# Learning a helical surface: variants of a minibinder against ribosomal protein S17e

The surface covered here is mostly helical. Leucines, a phenylalanine and small residues form a nonpolar groove, a glutamine offers a polar point within it, and lysines line part of the edge. A nearby loop adds a leucine-proline-leucine stretch. The target is 30S ribosomal protein S17e, and the binder is a three-helix minibinder of 74 residues. Every structure and every outcome below is computed, not measured, so whether any of these designs really binds is unknown.

Target sequence: MGRIRSKDIKLLAFQLLATNKFTDNFEKNKILVEEMKLPLTKRMKNKVAGYVTRLVKNTQKVKDNISEDNFN

Starting design: PSPVALALSAMIERSLETALGHIGKKNPVLGAVVAKEARETMADEREPMSEESMREILATAARINRIAEAAENQ

A model of the two together, with the target as the first chain:
Amino acid sequence: MGRIRSKDIKLLAFQLLATNKFTDNFEKNKILVEEMKLPLTKRMKNKVAGYVTRLVKNTQKVKDNISEDNFN
Amino acid sequence: PSPVALALSAMIERSLETALGHIGKKNPVLGAVVAKEARETMADEREPMSEESMREILATAARINRIAEAAENQ
């Protein structure tokens, strides 16, 4: 793959999340992406793992807000 | 746009719909977050994807699916 494009990063991350193996831990997610042995550059793998991590962390924030809204 | 580019775009959208189904089945909140991000990503026409990029994304998605199926059989 040539120069990195943000759209490519996002689309790959969405596909990875469908495996339901990713967490809010960036280092763990990096290892998971590497274990898949995808035909991606190191830079691409790191960016994809970062976006995956961000989405999972954002999900936790949304869950926290839902709990706060439902607090009594 | 060429017929090939339109077909590739449709395949990507179908792949995303399938992925969102899998995500939402196990984690509905994550599924909702990703659905919003995917919609915004596909709607952003300021960053059009080349046919080459679309083909690479589809090939990688297929590889991810095969890996996930193999792990599930273990």
């Amino acid at each position: 793959m040539g120069r990195i494009r943000s759209k490519d990063i996002k689309l790959l991350a969405f596909q990875l999340l469908a495996t339901n193996k990713f967490t809010d831990n960036f280092e763990k997610n990096k290892i998971l992406v590497e274990e898949m042995k995808l035909p991606l550059t190191k830079r691409m793998k790191n960016k994809v793992a970062g976006y995956v991590t961000r989405l999972v962390k954002n999900t936790q924030k949304v869950k926290d807000n839902i709990s706060e809204d439902n607090f009594n | 746009p060429s017929p090939v580019a339109l077909a590739l775009s449709a395949m990507i959208e179908r792949s995303l719909e399938t992925a969102l189904g899998h995500i939402g089945k196990k984690n509905p909140v994550l599924g909702a977050v990703v659905a919003k991000e995917a919609r915004e990503t596909m709607a952003d026409e300021r960053e059009p994807m080349s046919e080459e990029s679309m083909r690479e994304i589809l090939a990688t998605a297929a590889r991810i699916n095969r890996i996930a199926e193999a792990a599930e059989n273990q």

In the starting model, binder helix 1 lies along target residues Leu11 to Asn20, with Leu16 on Leu11 and Phe14. Helix 2 runs from target Thr59 and Val62 towards Lys7. Helix 3 covers Leu12, Gln15 and the loop around Leu38. Each variant below is compared with the working design, which changes only when a variant is predicted to be better.

## Helix 3 and the neighboring loop

The first variant is Ile64Phe, in the middle of binder helix 3. It is computed to be about as favorable as the starting design, which stays the working design. Ile64 packs against target Gln15, Leu16 and Leu38; Phe64 keeps all three and adds Thr19 and Met36. In exchange, binder Thr60 and Arg63 lose their packing on Leu38, and the Arg63 side chain moves its hydrogen bond from the backbone of Lys37 to that of Met36. The larger aromatic ring probably gains contact at its neighbors' expense.

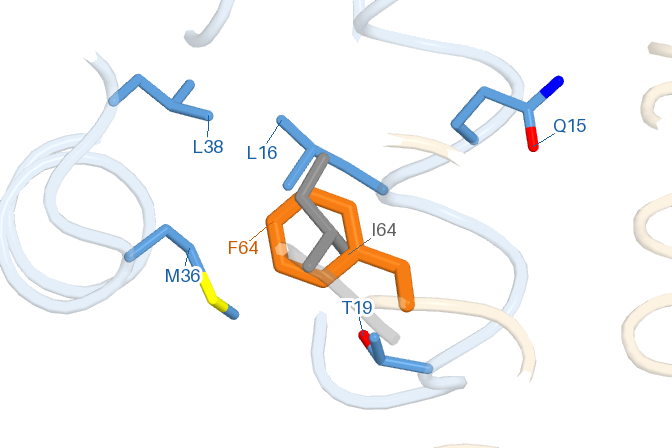
Ile64Phe, with the old side chain in gray, the new one in orange, and target residues Gln15, Leu16, Thr19, Met36 and Leu38 in blue. In every panel, a dashed line is a polar contact in that particular model; the text follows the consensus of the predictions, so the two can differ.

Next comes Ile57Lys + Ala61Ser, two helix 3 positions facing the target's first helix. This variant is expected to be a weaker binder, and the working design is unchanged. Ile57 packs on target Asp8, Leu11 and Leu12, whereas Lys57 keeps only Asp8. Ser61 still packs on Gln15, as Ala61 does. Thr60 loses Leu12 and Leu38, and Arg63 loses Leu38, while the backbone of Pro48 gains a hydrogen bond to Arg5. A charged lysine can suit Asp8 but is a poor match for two leucines, which may explain the decline, though the pair is not separated.

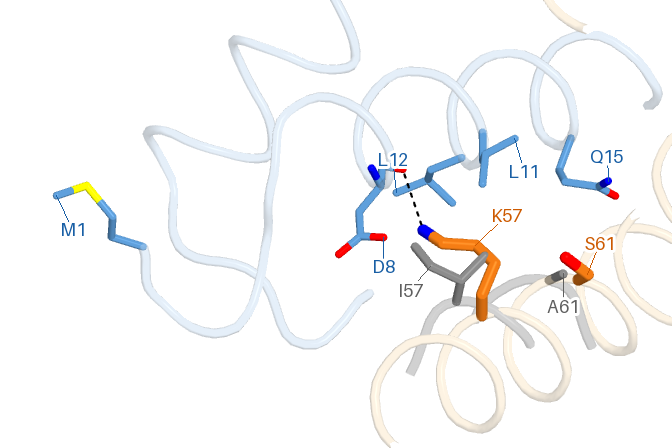
Ile57Lys + Ala61Ser beside target residues Asp8, Leu11, Leu12 and Gln15.

Asp44Asn + Ile67Phe combines a loop position near target Lys7 with one towards the end of helix 3. The modelled interface neither improves nor deteriorates appreciably, so neither substitution is carried forward. Residue 44 bonds to Lys7 through its own backbone, and that hydrogen bond survives the side-chain change. Phe67 keeps the packing of Ile67 on Met36 and adds Glu35, while Ile64 also reaches Met36. These extra contacts bring no predicted benefit, and the model does not show why.

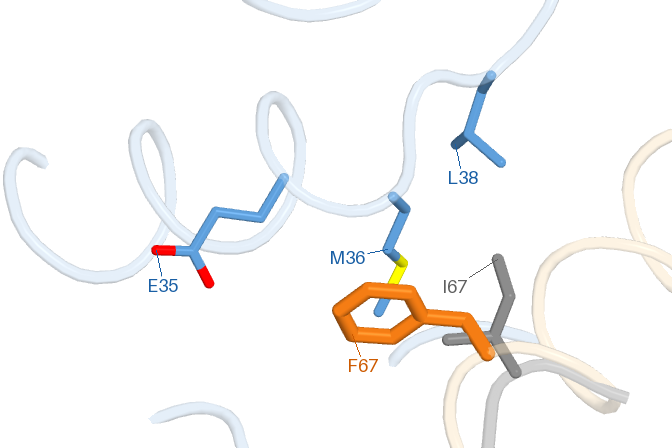
Ile67Phe beside target residues Glu35, Met36 and Leu38.

## The start of helix 2

Gly31Lys + Ala32Arg places two basic residues near the start of binder helix 2. The variant is predicted to bind more tightly and becomes the working design. Yet neither Gly31 nor Ala32 makes a lasting contact with the target, and neither do Lys31 and Arg32. The recorded changes lie elsewhere: Leu30 now packs on target Leu17, and Ala68 on Ala18. These small shifts do not clearly explain the gain, nor do they show which substitution matters.

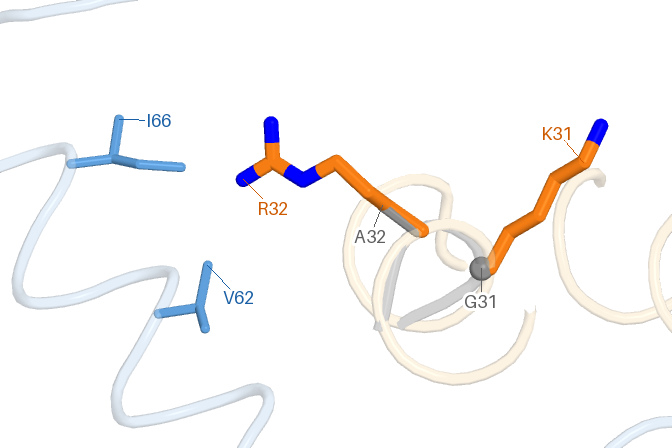
Gly31Lys + Ala32Arg, with the nearby target residues Val62 and Ile66.

## Across the groove, from helix 1 to helix 2

Ser15Ala + Met42Phe changes one residue in helix 1 and one near the end of helix 2. It is computed to be unfavorable against the working design, which is retained. Ser15 forms a hydrogen bond with target Gln15; Ala15 has only a faint contact there. Phe42 packs on Leu11 just as Met42 does, but neighboring Thr41 loses its own contact with Leu11. Alanine's side chain cannot form a hydrogen bond, so the lost polar contact may contribute, but the two substitutions are not tested apart.

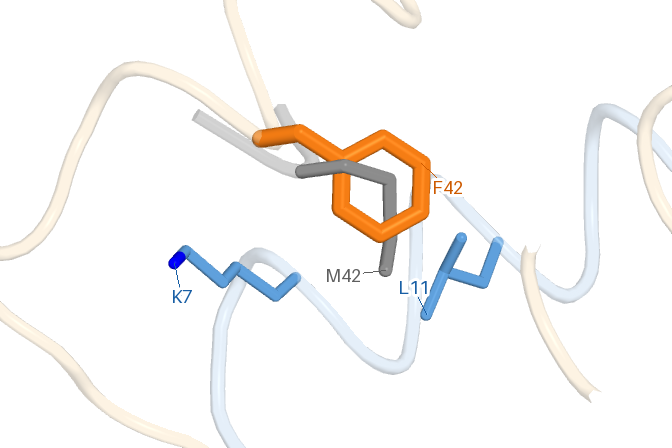
Met42Phe beside target residues Lys7 and Leu11.

## The glutamine facing helix 3

Asn65His is a single substitution on helix 3, close to target Gln15. The modelled interface improves, and His65 joins the working design. Asn65 has no lasting contact with the target, while His65 forms a hydrogen bond with Gln15. Because nothing else is substituted, the gain belongs to this change, and the new polar contact is its likeliest source.

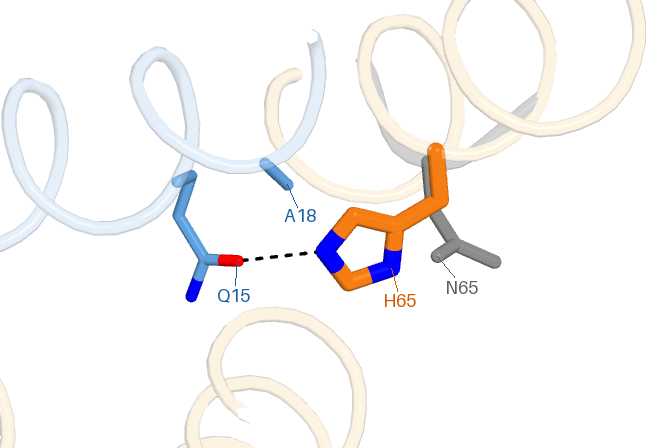
Asn65His beside target residues Gln15 and Ala18.

## Helix 1 along the target's first helix

Ile23Glu + Ile64Val touches helix 1 and helix 3 together. The variant is predicted to bind far more weakly, so both isoleucines stay. Ile23 packs on target Leu17; Glu23 finds no lasting partner. Val64 keeps Leu16 and Leu38 but loses Gln15. The whole binder shifts: Leu16 leaves Leu11, Ala19 leaves Gln15, and Ser15 trades its bond with Gln15 for one to the backbone of Phe14. Met11 and Ile12 pick up Gln15 and Phe14. Placing a charge where a nonpolar side chain meets Leu17 is a plausible cause, though the smaller Val64 may also contribute.

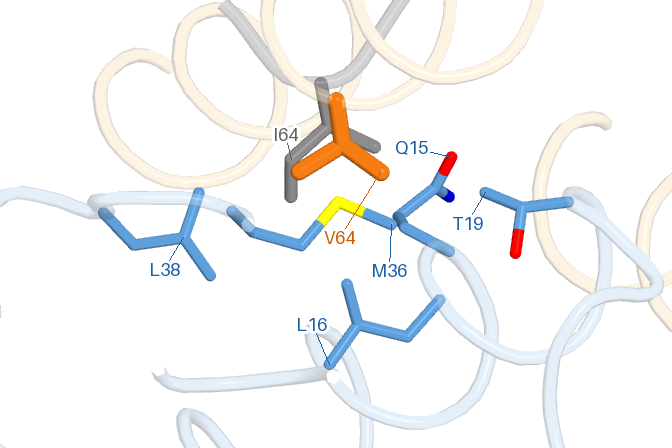
Ile64Val beside target residues Gln15, Leu16, Thr19, Met36 and Leu38.

Ile23Trp + Lys26His changes the same helix 1 position and one nearer its end. It is expected to be a much weaker binder, and the working design stands. Trp23 loses Leu17 and only grazes Asn20, while His26 loses the packing that Lys26 has on Asn20. The binder shifts again, costing Leu16 its contact with Leu11, Ala19 its contact with Gln15 and His22 its contact with Ala18; Val34 gains Leu17. Tryptophan is nonpolar but much larger than isoleucine, so size may be the difficulty here.

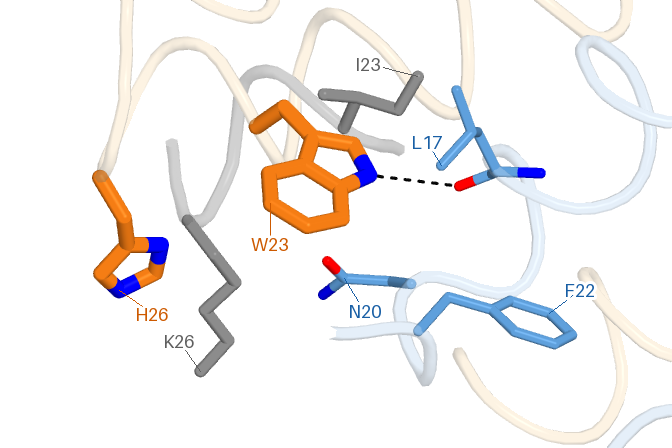
Ile23Trp + Lys26His, with the old binder laid onto the new pose, near target residues Leu17, Asn20 and Phe22.

Ser15Ile + Val33Asp pairs the serine facing Gln15 with a helix 2 valine that packs on target Thr59. It is computed to be strongly unfavorable and is not carried forward. The prediction does not settle on a reliable placement for this variant, so its new contacts cannot be read. Isoleucine cannot replace the serine's hydrogen bond, and aspartate puts a charge in place of a nonpolar side chain; either could matter.

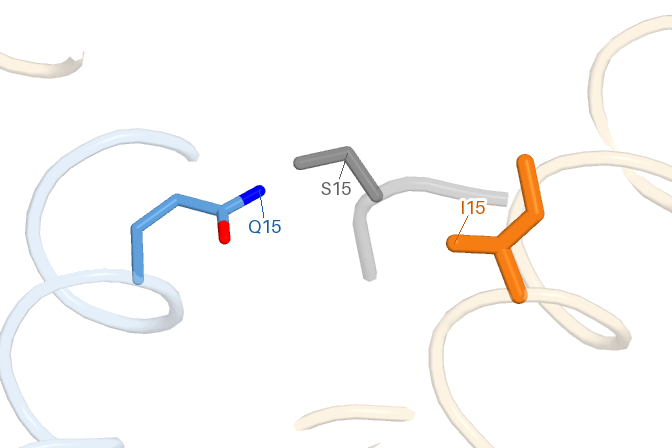
Ser15Ile, with the variant laid onto the earlier design's pose, near target residue Gln15.

Ala19Lys + Arg63Lys joins a small helix 1 residue with the helix 3 arginine. The modelled interface deteriorates badly, and the working design remains. Beforehand, Ala19 packs on target Gln15 and the Arg63 side chain bonds to the backbone of Lys37. Again the placement is too uncertain to interpret afterwards. One possibility is that a long, charged lysine does not fit where alanine lies close to the target.

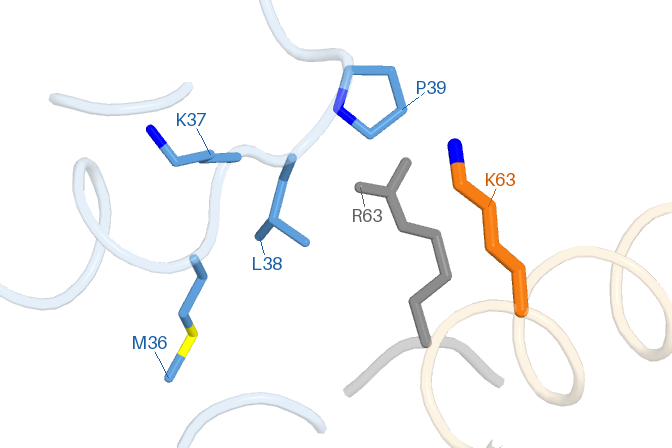
Arg63Lys, with the variant laid onto the earlier design's pose, near target residues Met36, Lys37, Leu38 and Pro39.

Ala19Leu + Asn27Ala revisits position 19 and adds a change in the loop after helix 1. This variant, too, is predicted to bind far more weakly, and Ala19 and Asn27 are kept. Leu19 packs on Leu17 and Ala18 instead of Gln15, while Ala27 loses only a fleeting contact with Thr59 and Lys63. The binder shifts, and Leu16 loses Leu11 while His22 loses both its packing on Ala18 and its backbone hydrogen bond to Asn20. Leucine's extra bulk may push the helix out of place.

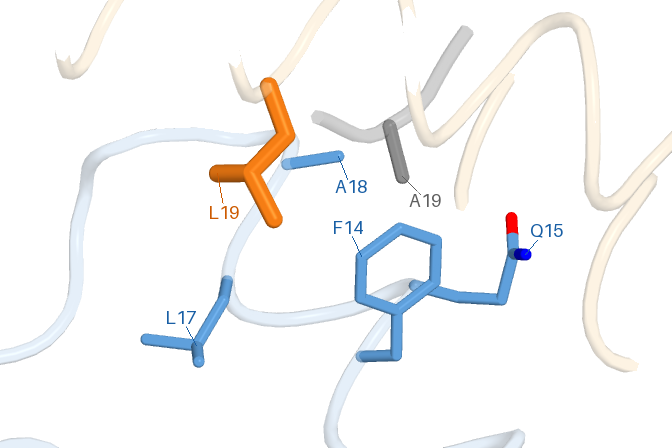
Ala19Leu beside target residues Phe14, Gln15, Leu17 and Ala18.

## Helix 3 over the leucine-proline loop

Thr60Val + His65Tyr alters two helix 3 positions, one near the target's loop and one at Gln15. It is expected to be a weaker binder, so Thr60 and His65 stay. Val60 keeps Leu12 and Leu38 and adds Pro39. Tyr65 keeps the hydrogen bond with Gln15 and adds Ala18, and Glu47 gains contacts with Ser6 and Lys7. On contacts alone the variant looks richer, so they do not explain its decline.

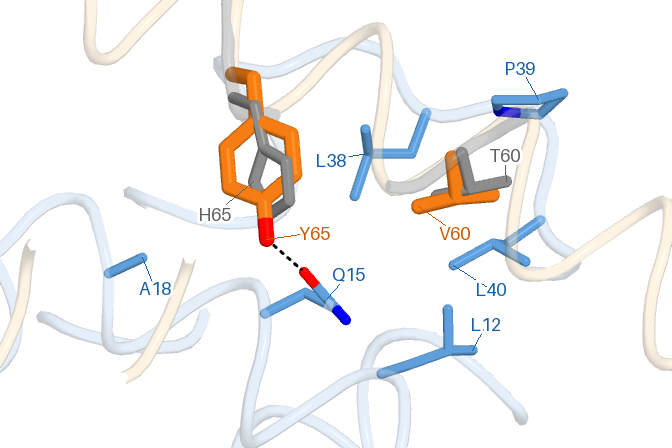
Thr60Val + His65Tyr beside target residues Leu12, Gln15, Ala18, Leu38, Pro39 and Leu40.

Thr60Ile + Arg63Met returns to the loop-facing side of helix 3. The variant is computed to be favorable and becomes the working design. Ile60 keeps Leu12 and Leu38 and extends to Pro39 and Leu40. Met63 gives up Arg63's hydrogen bond to the backbone of Lys37 but packs on Leu38 and Pro39, and Glu47 now packs on Lys7. Two nonpolar side chains plausibly suit this nonpolar loop, although their separate shares are unknown.

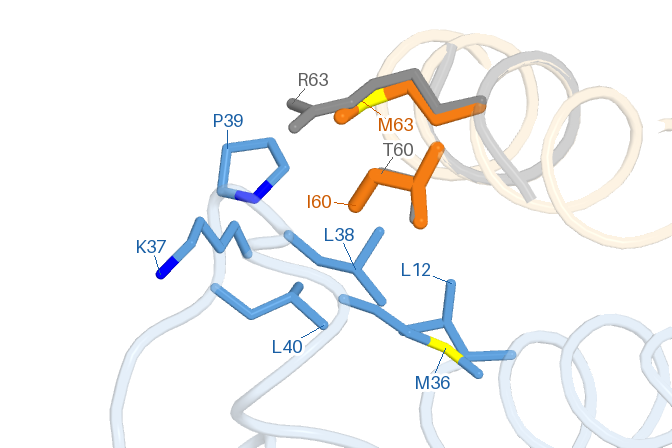
Thr60Ile + Arg63Met beside target residues Leu12, Met36, Lys37, Leu38, Pro39 and Leu40.

## Helix 2 near the lysines

Thr41Asp is a single substitution towards the end of helix 2. The modelled interface deteriorates, and Thr41 is retained. Asp41 keeps the backbone hydrogen bond to Lys7 and the packing on Lys7 and Lys10, but loses Leu11 and Phe14. Met42 also leaves Leu11, and Glu47 loses its hydrogen bond to the backbone of Lys7 and its packing there; Ile12 gains Leu11. Negative charge near two lysines might seem attractive, but it probably does not repay the lost nonpolar contact.

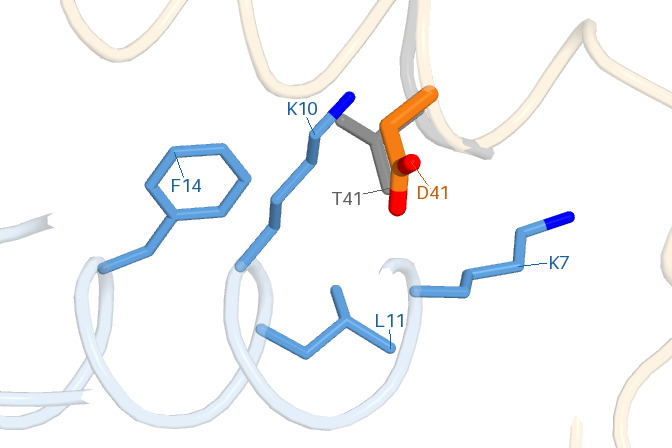
Thr41Asp beside target residues Lys7, Lys10, Leu11 and Phe14.

## The leucine at the center of helix 1

Leu16Ala shortens the helix 1 side chain that packs on target Leu11 and Phe14. It is predicted to bind more weakly, and Leu16 remains. Ala16 loses both partners and has only slight contact with Gln15. Thr41 loses Phe14, Met42 loses Leu11, and His65 loses its hydrogen bond with Gln15; new contacts from Ile12, Ser15 and Ile23 do not make up for this. The smaller side chain probably leaves the groove underfilled.

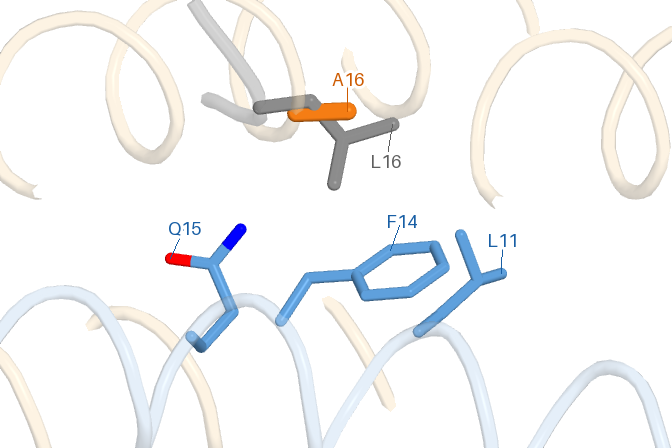
Leu16Ala beside target residues Leu11, Phe14 and Gln15.

## Helix 3, from the loop to Met36

Ile60Asp + Ile67Val changes both ends of the helix 3 contact. It is computed to be unfavorable, and both isoleucines stay. Asp60 keeps Leu12 and Leu38 but loses Pro39 and Leu40, while Val67 keeps Met36 but loses Thr19. Met63 also leaves Pro39, Ala19 leaves Gln15 and Thr41 leaves Phe14, against gains by Ile23, Glu37 and Ile64. A charged side chain is a likely poor match for the nonpolar loop, though Val67 may share the blame.

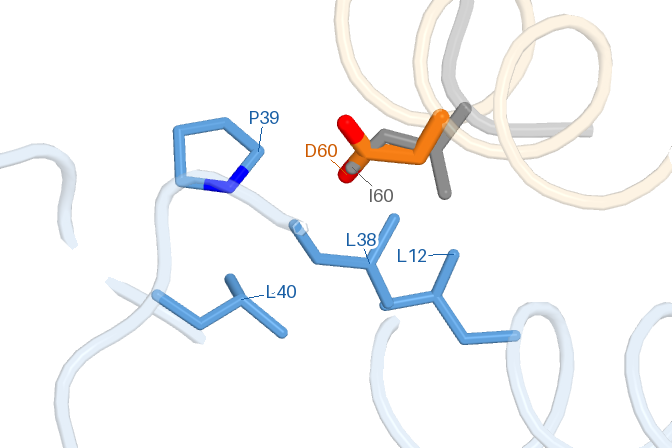
Ile60Asp beside target residues Leu12, Leu38, Pro39 and Leu40.

## The design that emerges

The best design overall carries Gly31Lys, Ala32Arg, Thr60Ile, Arg63Met and Asn65His. It is predicted to bind far more tightly than the starting design.

Final design: PSPVALALSAMIERSLETALGHIGKKNPVLKRVVAKEARETMADEREPMSEESMREILAIAAMIHRIAEAAENQ

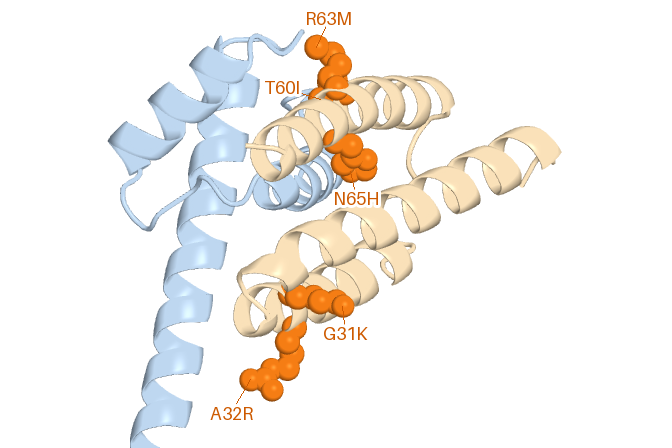
The whole final complex, with the target in pale blue, the binder in pale orange, and the side chains that differ from the start as orange spheres.

## What this target wants from a binder

The predictions favor a nonpolar core that fits closely. Leu16 is the clearest case: tested alone, shortening it weakens the modelled hold on target Leu11 and Phe14. Ile23, facing Leu17, appears to need a nonpolar side chain of moderate size, since both glutamate and tryptophan accompany large losses, though always with a second substitution. Ala19 likewise seems best kept small. Ile57 suits Leu11 and Leu12 better than lysine appears to.

Target Gln15 favors a polar partner. His65 supplies one with a clear predicted gain, and Ser15 seems worth keeping for the same reason. Over Leu38, Pro39 and Leu40, the predictions favor Ile60 together with Met63, while aspartate at 60 looks unsuitable. Near Lys7 and Lys10, Thr41 is preferred to aspartate, a reminder that opposite charge is not enough when nonpolar contact is lost. Lys31 and Arg32 are favored as a pair, for reasons the contacts leave open.

What to avoid, then, is charge facing the leucines, bulk where helix 1 lies close, and the assumption that more contacts mean tighter binding: larger aromatic residues at 64 and 67 add contacts without a predicted gain.